# Shaping a nanobody against a nucleoside triphosphate pyrophosphatase

The nanobody in this study covered a largely helical surface on a nucleoside triphosphate pyrophosphatase from Planctomycetota. Residues from near both ends of the target chain met there, forming a nonpolar patch bordered by charged and amide side chains. All structures and outcomes described here were computed, and none was measured experimentally.

Target sequence: MRTLWLASSSPRRRLLMENSGFQPRCVSSDLDDDLLRINDENVLATCAARAWFKAESVHDQLLSRADSDTGDDPGILVAADTLCELDGSPVGKPATKNDAEFMIRSMIARAHRTVTGVAILDRSSMERSIWCDVARVELGALSEDALHAYLESGEWRGKSGGYNLGDRINAGWPVSCHGDPATVMGLPMKRLAPALKLFMKEGASS

Starting nanobody: QVQLQESGGGLVQPGGSLRLSCAASGTSFNLFAMGWYRQAPGKERELVASIIANVLPNYAESVEGRFTISRDNVKNTLYLQMNSLKPEDTAMYYCRDLETESWGQGTQVTVSS

Predicted structure:
């Protein structure tokens, strides 16, 4: 079986892969996302490019690491990057509770998108597959009490758009998703799993 | 930390059904990814079913089509509906929070033939 590398320290990305039957070895990218500037006129292109740069960075890391040797087959590497988009523009993280309230109330009025870029690299052949997946997300009406309790909880901190889809579904929020819910959670497993199965077979089916 | 308590095990005839429950309690948990595992005497603990964010279930091949994992978001309770039970399903069944790697104490399921 070929080694599968995941260029992410995200436990949730690992769990998404494991839930689909994969056993990834996780490696954090040493690339500073804050310093990675790409023209943001096209959110899809930005996500795809960031995913590729993370894959390239981890590939270089693995070339220099003694504990990454898997014999003659360096394996398959996956990286991803996720952005939240509203009205064609990336949605940032709220700086204050008032920012979080504004962002959440804005999303109640209309749909937003989650864009996850994916890069797959066959490290033996250097063949690569780079693409994006998009999920459309709608947040239904929240009671004022539910929104207030959430804002006071502080769980909005560090989250693009002021909330995390998986956490809010678990909390019973009226969230609906058109597309792959896994895309919103960090990896577009509906499309990624079949692609990975193909990459994993090409080295093994002699 | 999260505390997990299974219930609903018992003795059942082949072809019968059981519904296992796993109640989650404690502080500071979100139950992002949950699973059911089982361990038969003399065997290693194996994954039976898992679910991520109440929308992405996964099943072991040996139970697919017979078992259903689900979750009640309001009660913070994970379920395993087990139908068409076979003697091979006899095991101690454990609930697990996959993100925190916490385990419940287990509930015994015995399918007698």

Residues are numbered sequentially along each chain, without an antibody numbering scheme. At the start, binder F32 in CDR1 lay against target R12 and M185. In CDR2, I52 met target L15, L16 and N19, while S50, L56 and N58 formed hydrogen bonds with that same asparagine. Binder N30 and R71 bonded to target N170, and E99 in CDR3 formed a salt bridge with target R12.

## Trial 1: A53V and N58G

Together, A53V and N58G improved predicted binding. Binder A53 had touched only target M185, whereas valine also reached G166 and I169. Glycine gave up N58's hydrogen bond to the backbone of target N19. Elsewhere, binder N30 exchanged its backbone bond to target N170 for side-chain bonds to D167 and N170, and binder F32 gained contact with target L15. Broader nonpolar packing may have outweighed the lost bond, although neither replacement was tested alone. This design became the current lead.

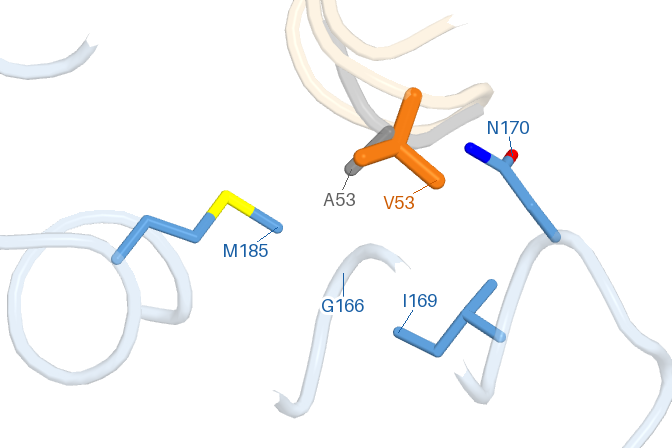
A53V near target G166, I169, N170 and M185, with the old side chain gray, the new one orange and target residues blue. The close-ups each come from a single predicted structure, whose polar contacts are dashed; some don't hold up in repeat predictions, and the text doesn't count them.

## Trial 2: I51L and V55Y

The CDR2 pair I51L and V55Y was predicted to be very harmful. Position 51 only grazed target N19 with either residue. Tyrosine kept V55's contact with target P181 and added I169, but binder N30 lost a hydrogen bond to target N170, and binder F32 left target L15. The added bulk may have shifted the neighboring loop. Both replacements were dropped.

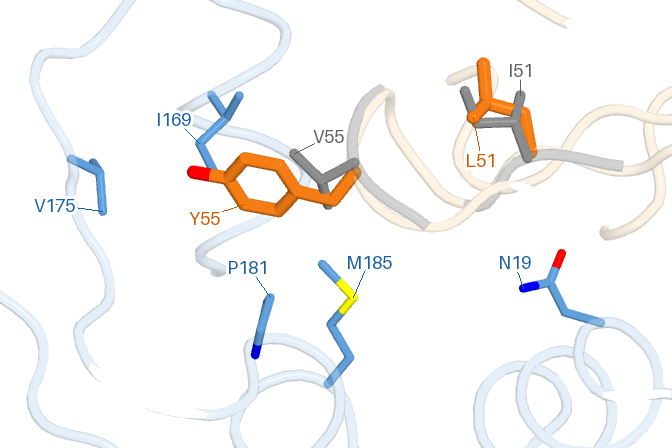
V55Y and I51L with target N19, I169, P181 and M185.

## Trial 3: I52Q

With I52Q, the nanobody was predicted to bind far more weakly. Isoleucine had rested against target L15, L16 and N19, and the variant could not be placed reliably on the target. A polar amide was probably a poor partner for the leucines, so I52 stayed.

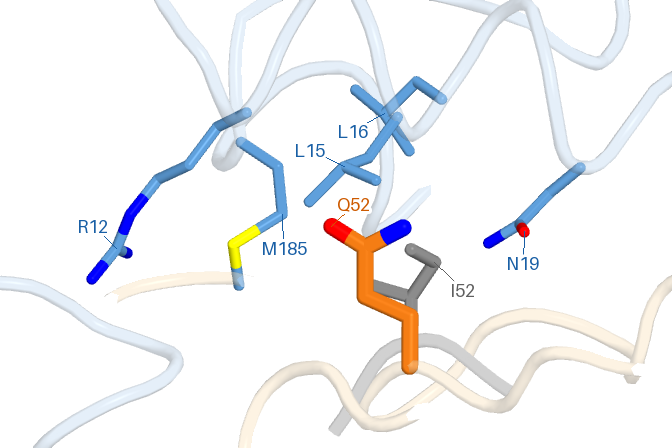
I52Q beside target L15, L16 and N19.

## Trial 4: F32W

The CDR1 replacement F32W was predicted to boost binding. In the current lead, phenylalanine touched target R12 and L15. Tryptophan kept both and extended to L16, G166 and M185. Its larger ring system apparently spanned the nonpolar patch more completely, and because it was the only change, the gain could be assigned to it. W32 joined V53 and G58 in the current lead.

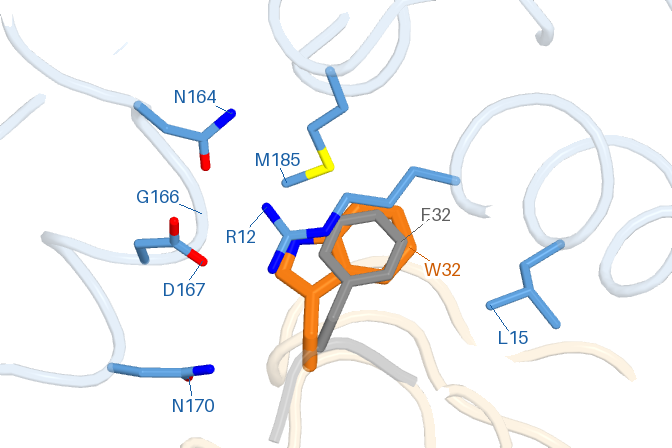
F32W among target R12, L15, G166 and M185.

## Trial 5: S50Y and I51V

Combining S50Y with I51V sharply reduced predicted binding. Binder S50 had formed a hydrogen bond with target N19, which binder I51 scarcely reached. No dependable binding arrangement emerged for the variant. Tyrosine may have been too large for the serine's place, though valine could also have contributed, and neither was kept.

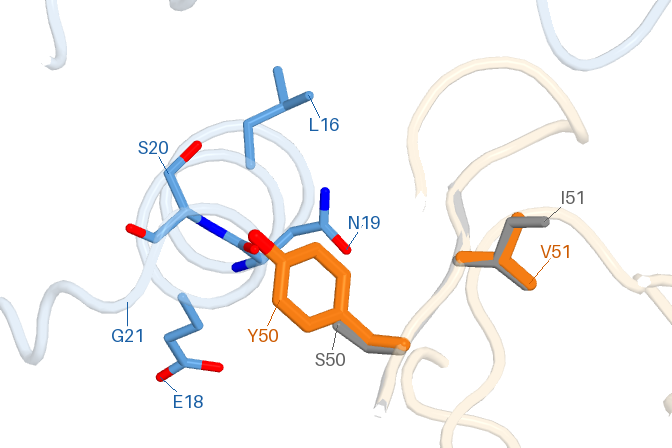
S50Y and I51V laid onto the earlier design's pose, near target L16, E18 and N19.

## Trial 6: I51F and V55I

The variant carrying I51F and V55I was far inferior by the score and was set aside. Position 51 lost its faint contact with target N19, position 55 moved from target P181 to M185, and binder G58 gained a backbone hydrogen bond to target N19. These modest changes did not explain so large a decline.

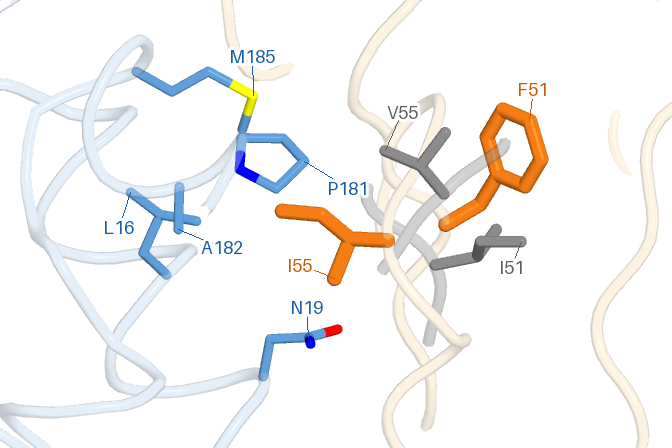
V55I and I51F with target N19, P181, A182 and M185.

## Trial 7: V53I and P57V

V53I and P57V were jointly predicted to diminish binding greatly. Isoleucine retained target G166 and M185 but lost I169, while position 57 remained marginal to the interface. Binder W32 also lost target G166, and binder N30 lost its backbone bond to target N170. Crowding at position 53 or the loss of proline's rigidity could have disturbed the fit. The current lead was retained.

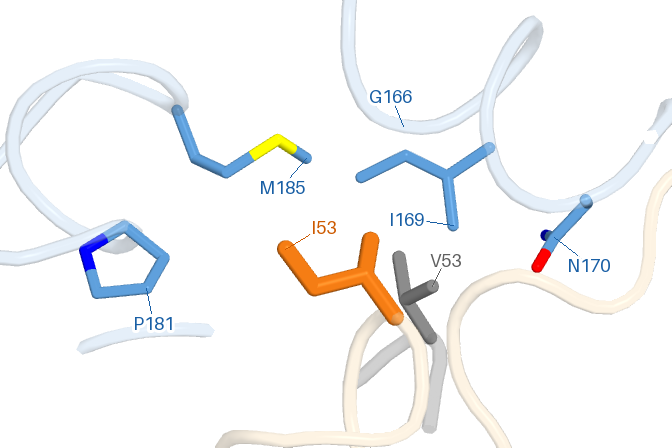
V53I beside target G166, I169 and M185.

## Trial 8: A33I

Predicted binding was much reduced by A33I in CDR1. Isoleucine pressed against target L15, which alanine had only brushed, but binder N30 lost its backbone bond to target N170. The larger side chain may have displaced its own loop, illustrating that an added contact need not be a net gain. Alanine remained.

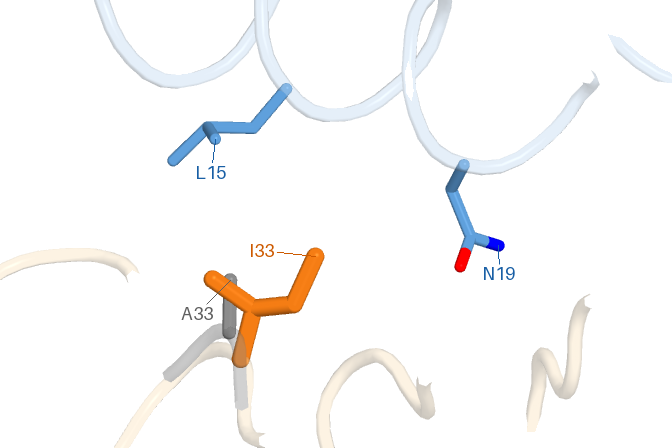
A33I next to target L15 and N19.

## Trial 9: E99M

In CDR3, E99M was predicted to be highly harmful. Glutamate had lain against target R12 and paired with its positive charge. Neutral methionine cannot form that salt bridge, a likely reason why the variant had no convincing placement. E99 was preserved.

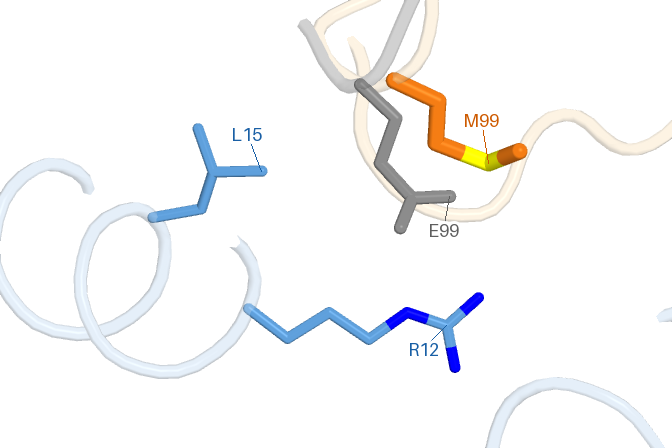
E99M superimposed on the earlier design's pose, with target R12 and L15.

## Trial 10: L56S and G58A

A design with L56S and G58A was predicted to bind much more weakly and was discarded. Binder L56 had touched target A182 and bonded through its backbone to target N19, while binder G58 made little contact. The variant's position on the target was uncertain. Serine could in principle keep the backbone bond, so lost nonpolar packing was a plausible cause, although alanine's effect was not separated.

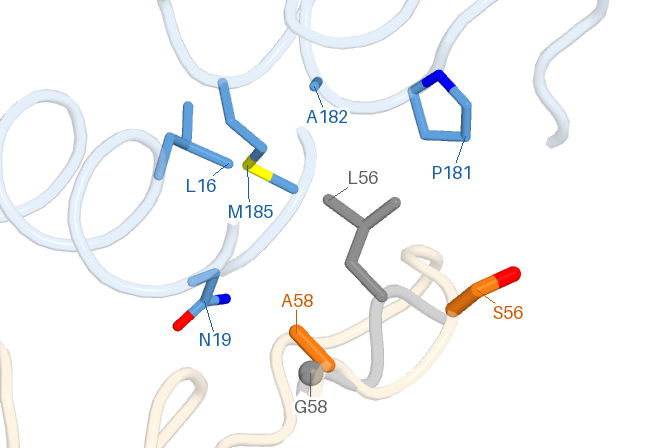
L56S and G58A near target L16, N19 and A182.

## Trial 11: L56Q

On its own, L56Q greatly reduced predicted binding. Leucine's contacts with target N19 and A182 gave way to a complex that could not be modelled with confidence. This single replacement suggested more directly that the surface around target A182 preferred a nonpolar partner. Glutamine was not adopted.

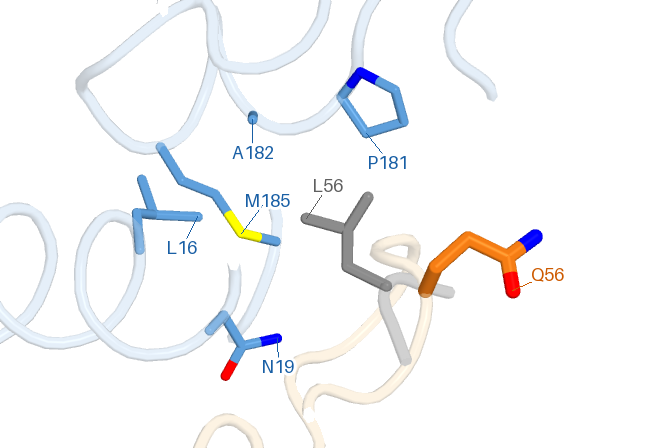
L56Q with target N19, P181 and A182.

## Trial 12: L56E and G58N

Pairing L56E with G58N gave a design markedly inferior by the score. Asparagine at position 58 had bonded to target N19 in the starting nanobody, yet this variant found no reliable orientation. Burying a charge where leucine had met target A182 was probably costly. The current lead stood.

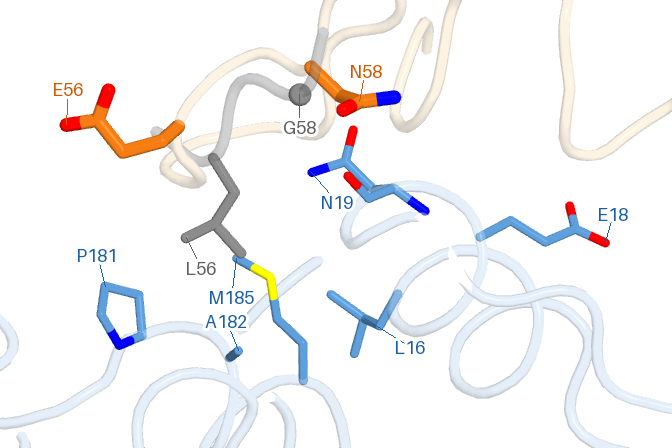
L56E and G58N beside target E18, N19 and A182.

## Trial 13: N54M and L56K

The replacements N54M and L56K were predicted to diminish binding severely. Methionine lay against target I169 and P181, whereas asparagine had hardly reached I169. Lysine kept the backbone bond to target N19, and binder G58 added another, but the contact with target A182 disappeared. Binder W32, V53 and N30 also lost interactions with target M185, G166 and N170, respectively. Charge at position 56 again seemed a likely liability, and the pair was rejected.

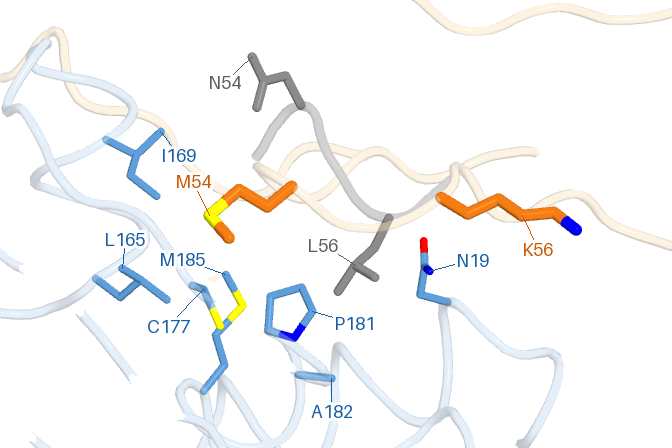
L56K and N54M among target N19, I169, P181 and A182.

## Trial 14: W32Y and V55I

Predicted binding was essentially unchanged by W32Y with V55I. Tyrosine held target R12 and G166 but released L15, L16 and M185. Meanwhile, isoleucine kept target P181, and both it and binder L56 gained target M185. Extra CDR2 packing may have compensated for the smaller ring. The result also cast suspicion on I51F in trial 6, where V55I had likewise been present. The current lead kept W32 and V55.

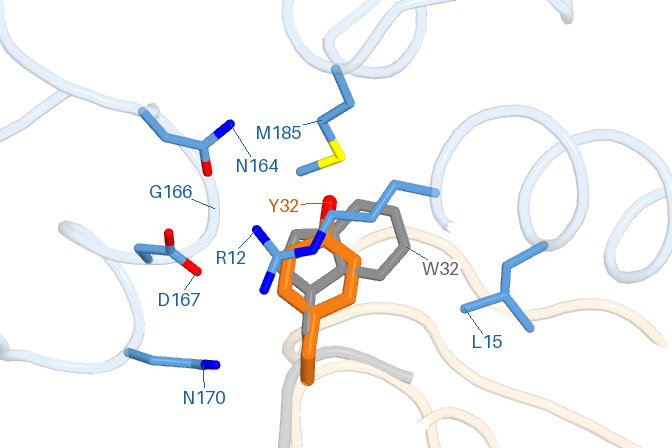
W32Y near target R12, L15, G166 and M185.

## Trial 15: N30R and W32Q

Introducing N30R and W32Q was predicted to be strongly harmful. Binder N30 had bonded to target D167 and N170, and binder W32 had covered the nonpolar patch. Without them, no trustworthy complex was obtained. Glutamine lacks a broad aromatic face, and arginine may have been too long for asparagine's bonding geometry. Neither was carried forward.

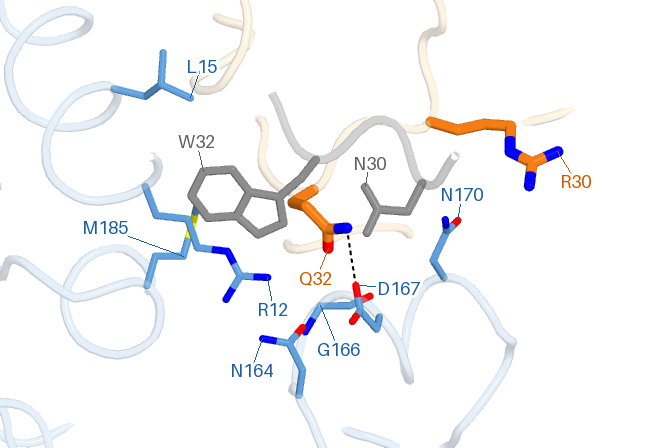
W32Q and N30R with target R12, D167, N170 and M185.

## Trial 16: W32F and V53G

With W32F and V53G, predicted binding was reduced by a wide margin. Phenylalanine retained only target R12 and M185. Glycine merely skimmed target N170 and M185, abandoning valine's contacts with G166 and I169. Shrinking both side chains probably left the patch poorly filled, and the current lead was kept.

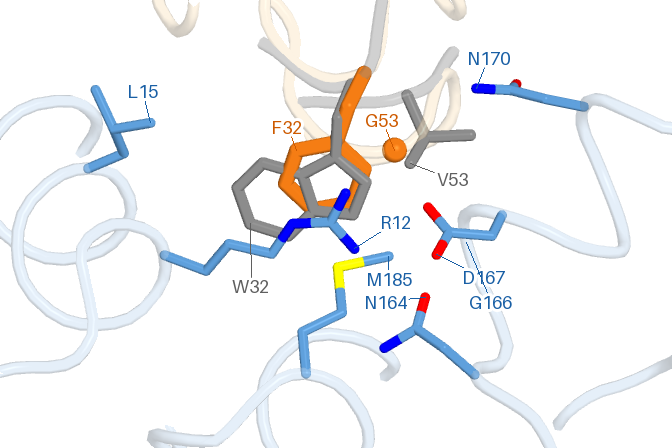
W32F and V53G beside target R12, G166, N170 and M185.

## Trial 17: V55M

The V55M variant was predicted to bind far more weakly. Valine had sat against target P181, but with methionine the binding arrangement was unresolved. Since isoleucine had been tolerated in trial 14, this site may prefer a compact, branched side chain to a long, flexible one. V55 stayed.

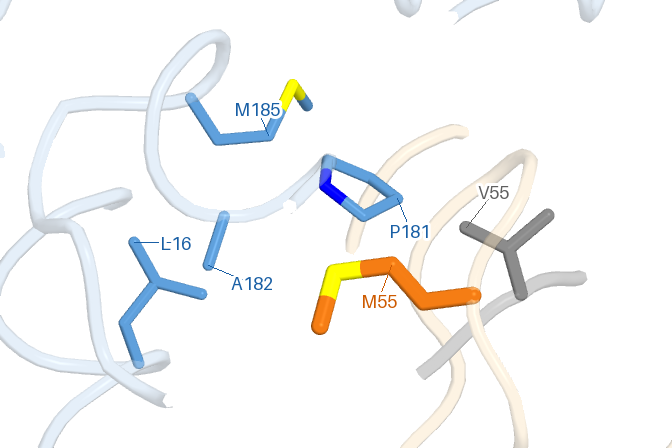
V55M near target P181, A182 and M185.

## Trial 18: L56I and T100S

The combination of L56I and T100S was predicted to bind more tightly. Isoleucine preserved the backbone bond to target N19 and the contact with A182, and it added P181. The backbone bond to target N170 passed from binder N30 to L31. Position 100 in CDR3 made no lasting target contact before or after, so packing at position 56 was the likelier explanation, though it was not isolated. Both replacements entered the current lead.

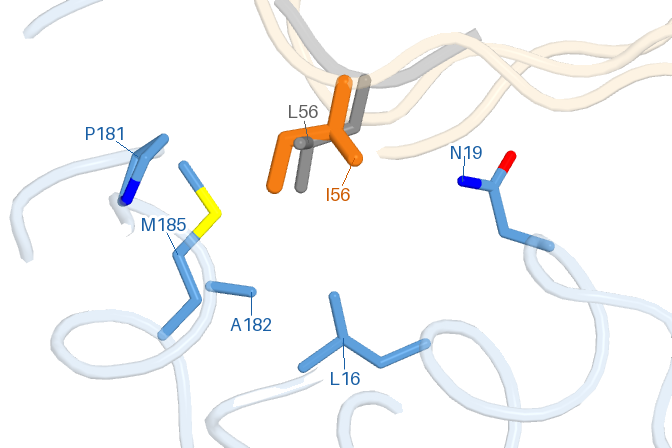
L56I with target N19, P181 and A182.

## The design with F32W, A53V, L56I, N58G and T100S

The design from trial 18 was the best overall. It was far superior to the starting nanobody by the score, and its interface was predicted with confidence.

Final nanobody: QVQLQESGGGLVQPGGSLRLSCAASGTSFNLWAMGWYRQAPGKERELVASIIVNVIPGYAESVEGRFTISRDNVKNTLYLQMNSLKPEDTAMYYCRDLESESWGQGTQVTVSS

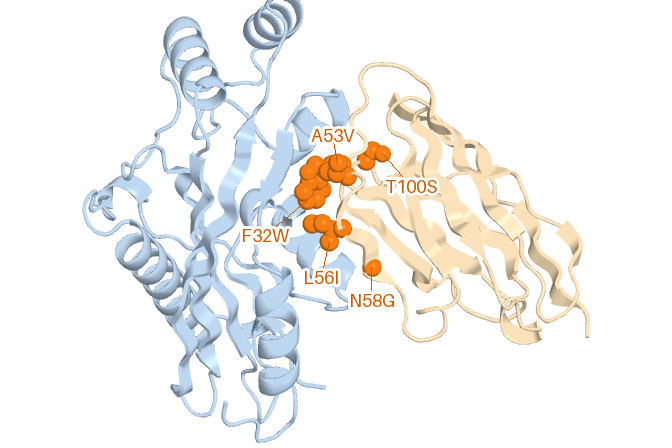
The whole final complex, with the target pale blue, the binder pale orange and side chains that differ from the start as orange spheres.

## What this target wants from a binder

The predictions favored a large aromatic side chain at binder position 32, with tryptophan spanning target R12, L15, L16, G166 and M185. They also favored branched nonpolar residues in CDR2: I52 against target L16, V53 against G166, I169 and M185, V55 against P181, and I56 against P181 and A182.

Around this core, the favored designs kept their polar anchors. Binder E99 paired with target R12, binder S50 and the backbone at position 56 bonded to target N19, binder N30 engaged target D167 and N170, and framework R71 also bonded to target N170.

The predictions argued against polar or charged side chains at binder positions 52 and 56, loss of the charge at 99, added bulk at 33 and methionine at 55. Replacements at 30, 50, 51, 54 and 57 also fared poorly, but only in pairs, so their individual effects remained uncertain. Extra nonpolar contact was generally favored when it left the surrounding packing and the bonds to target N170 in place.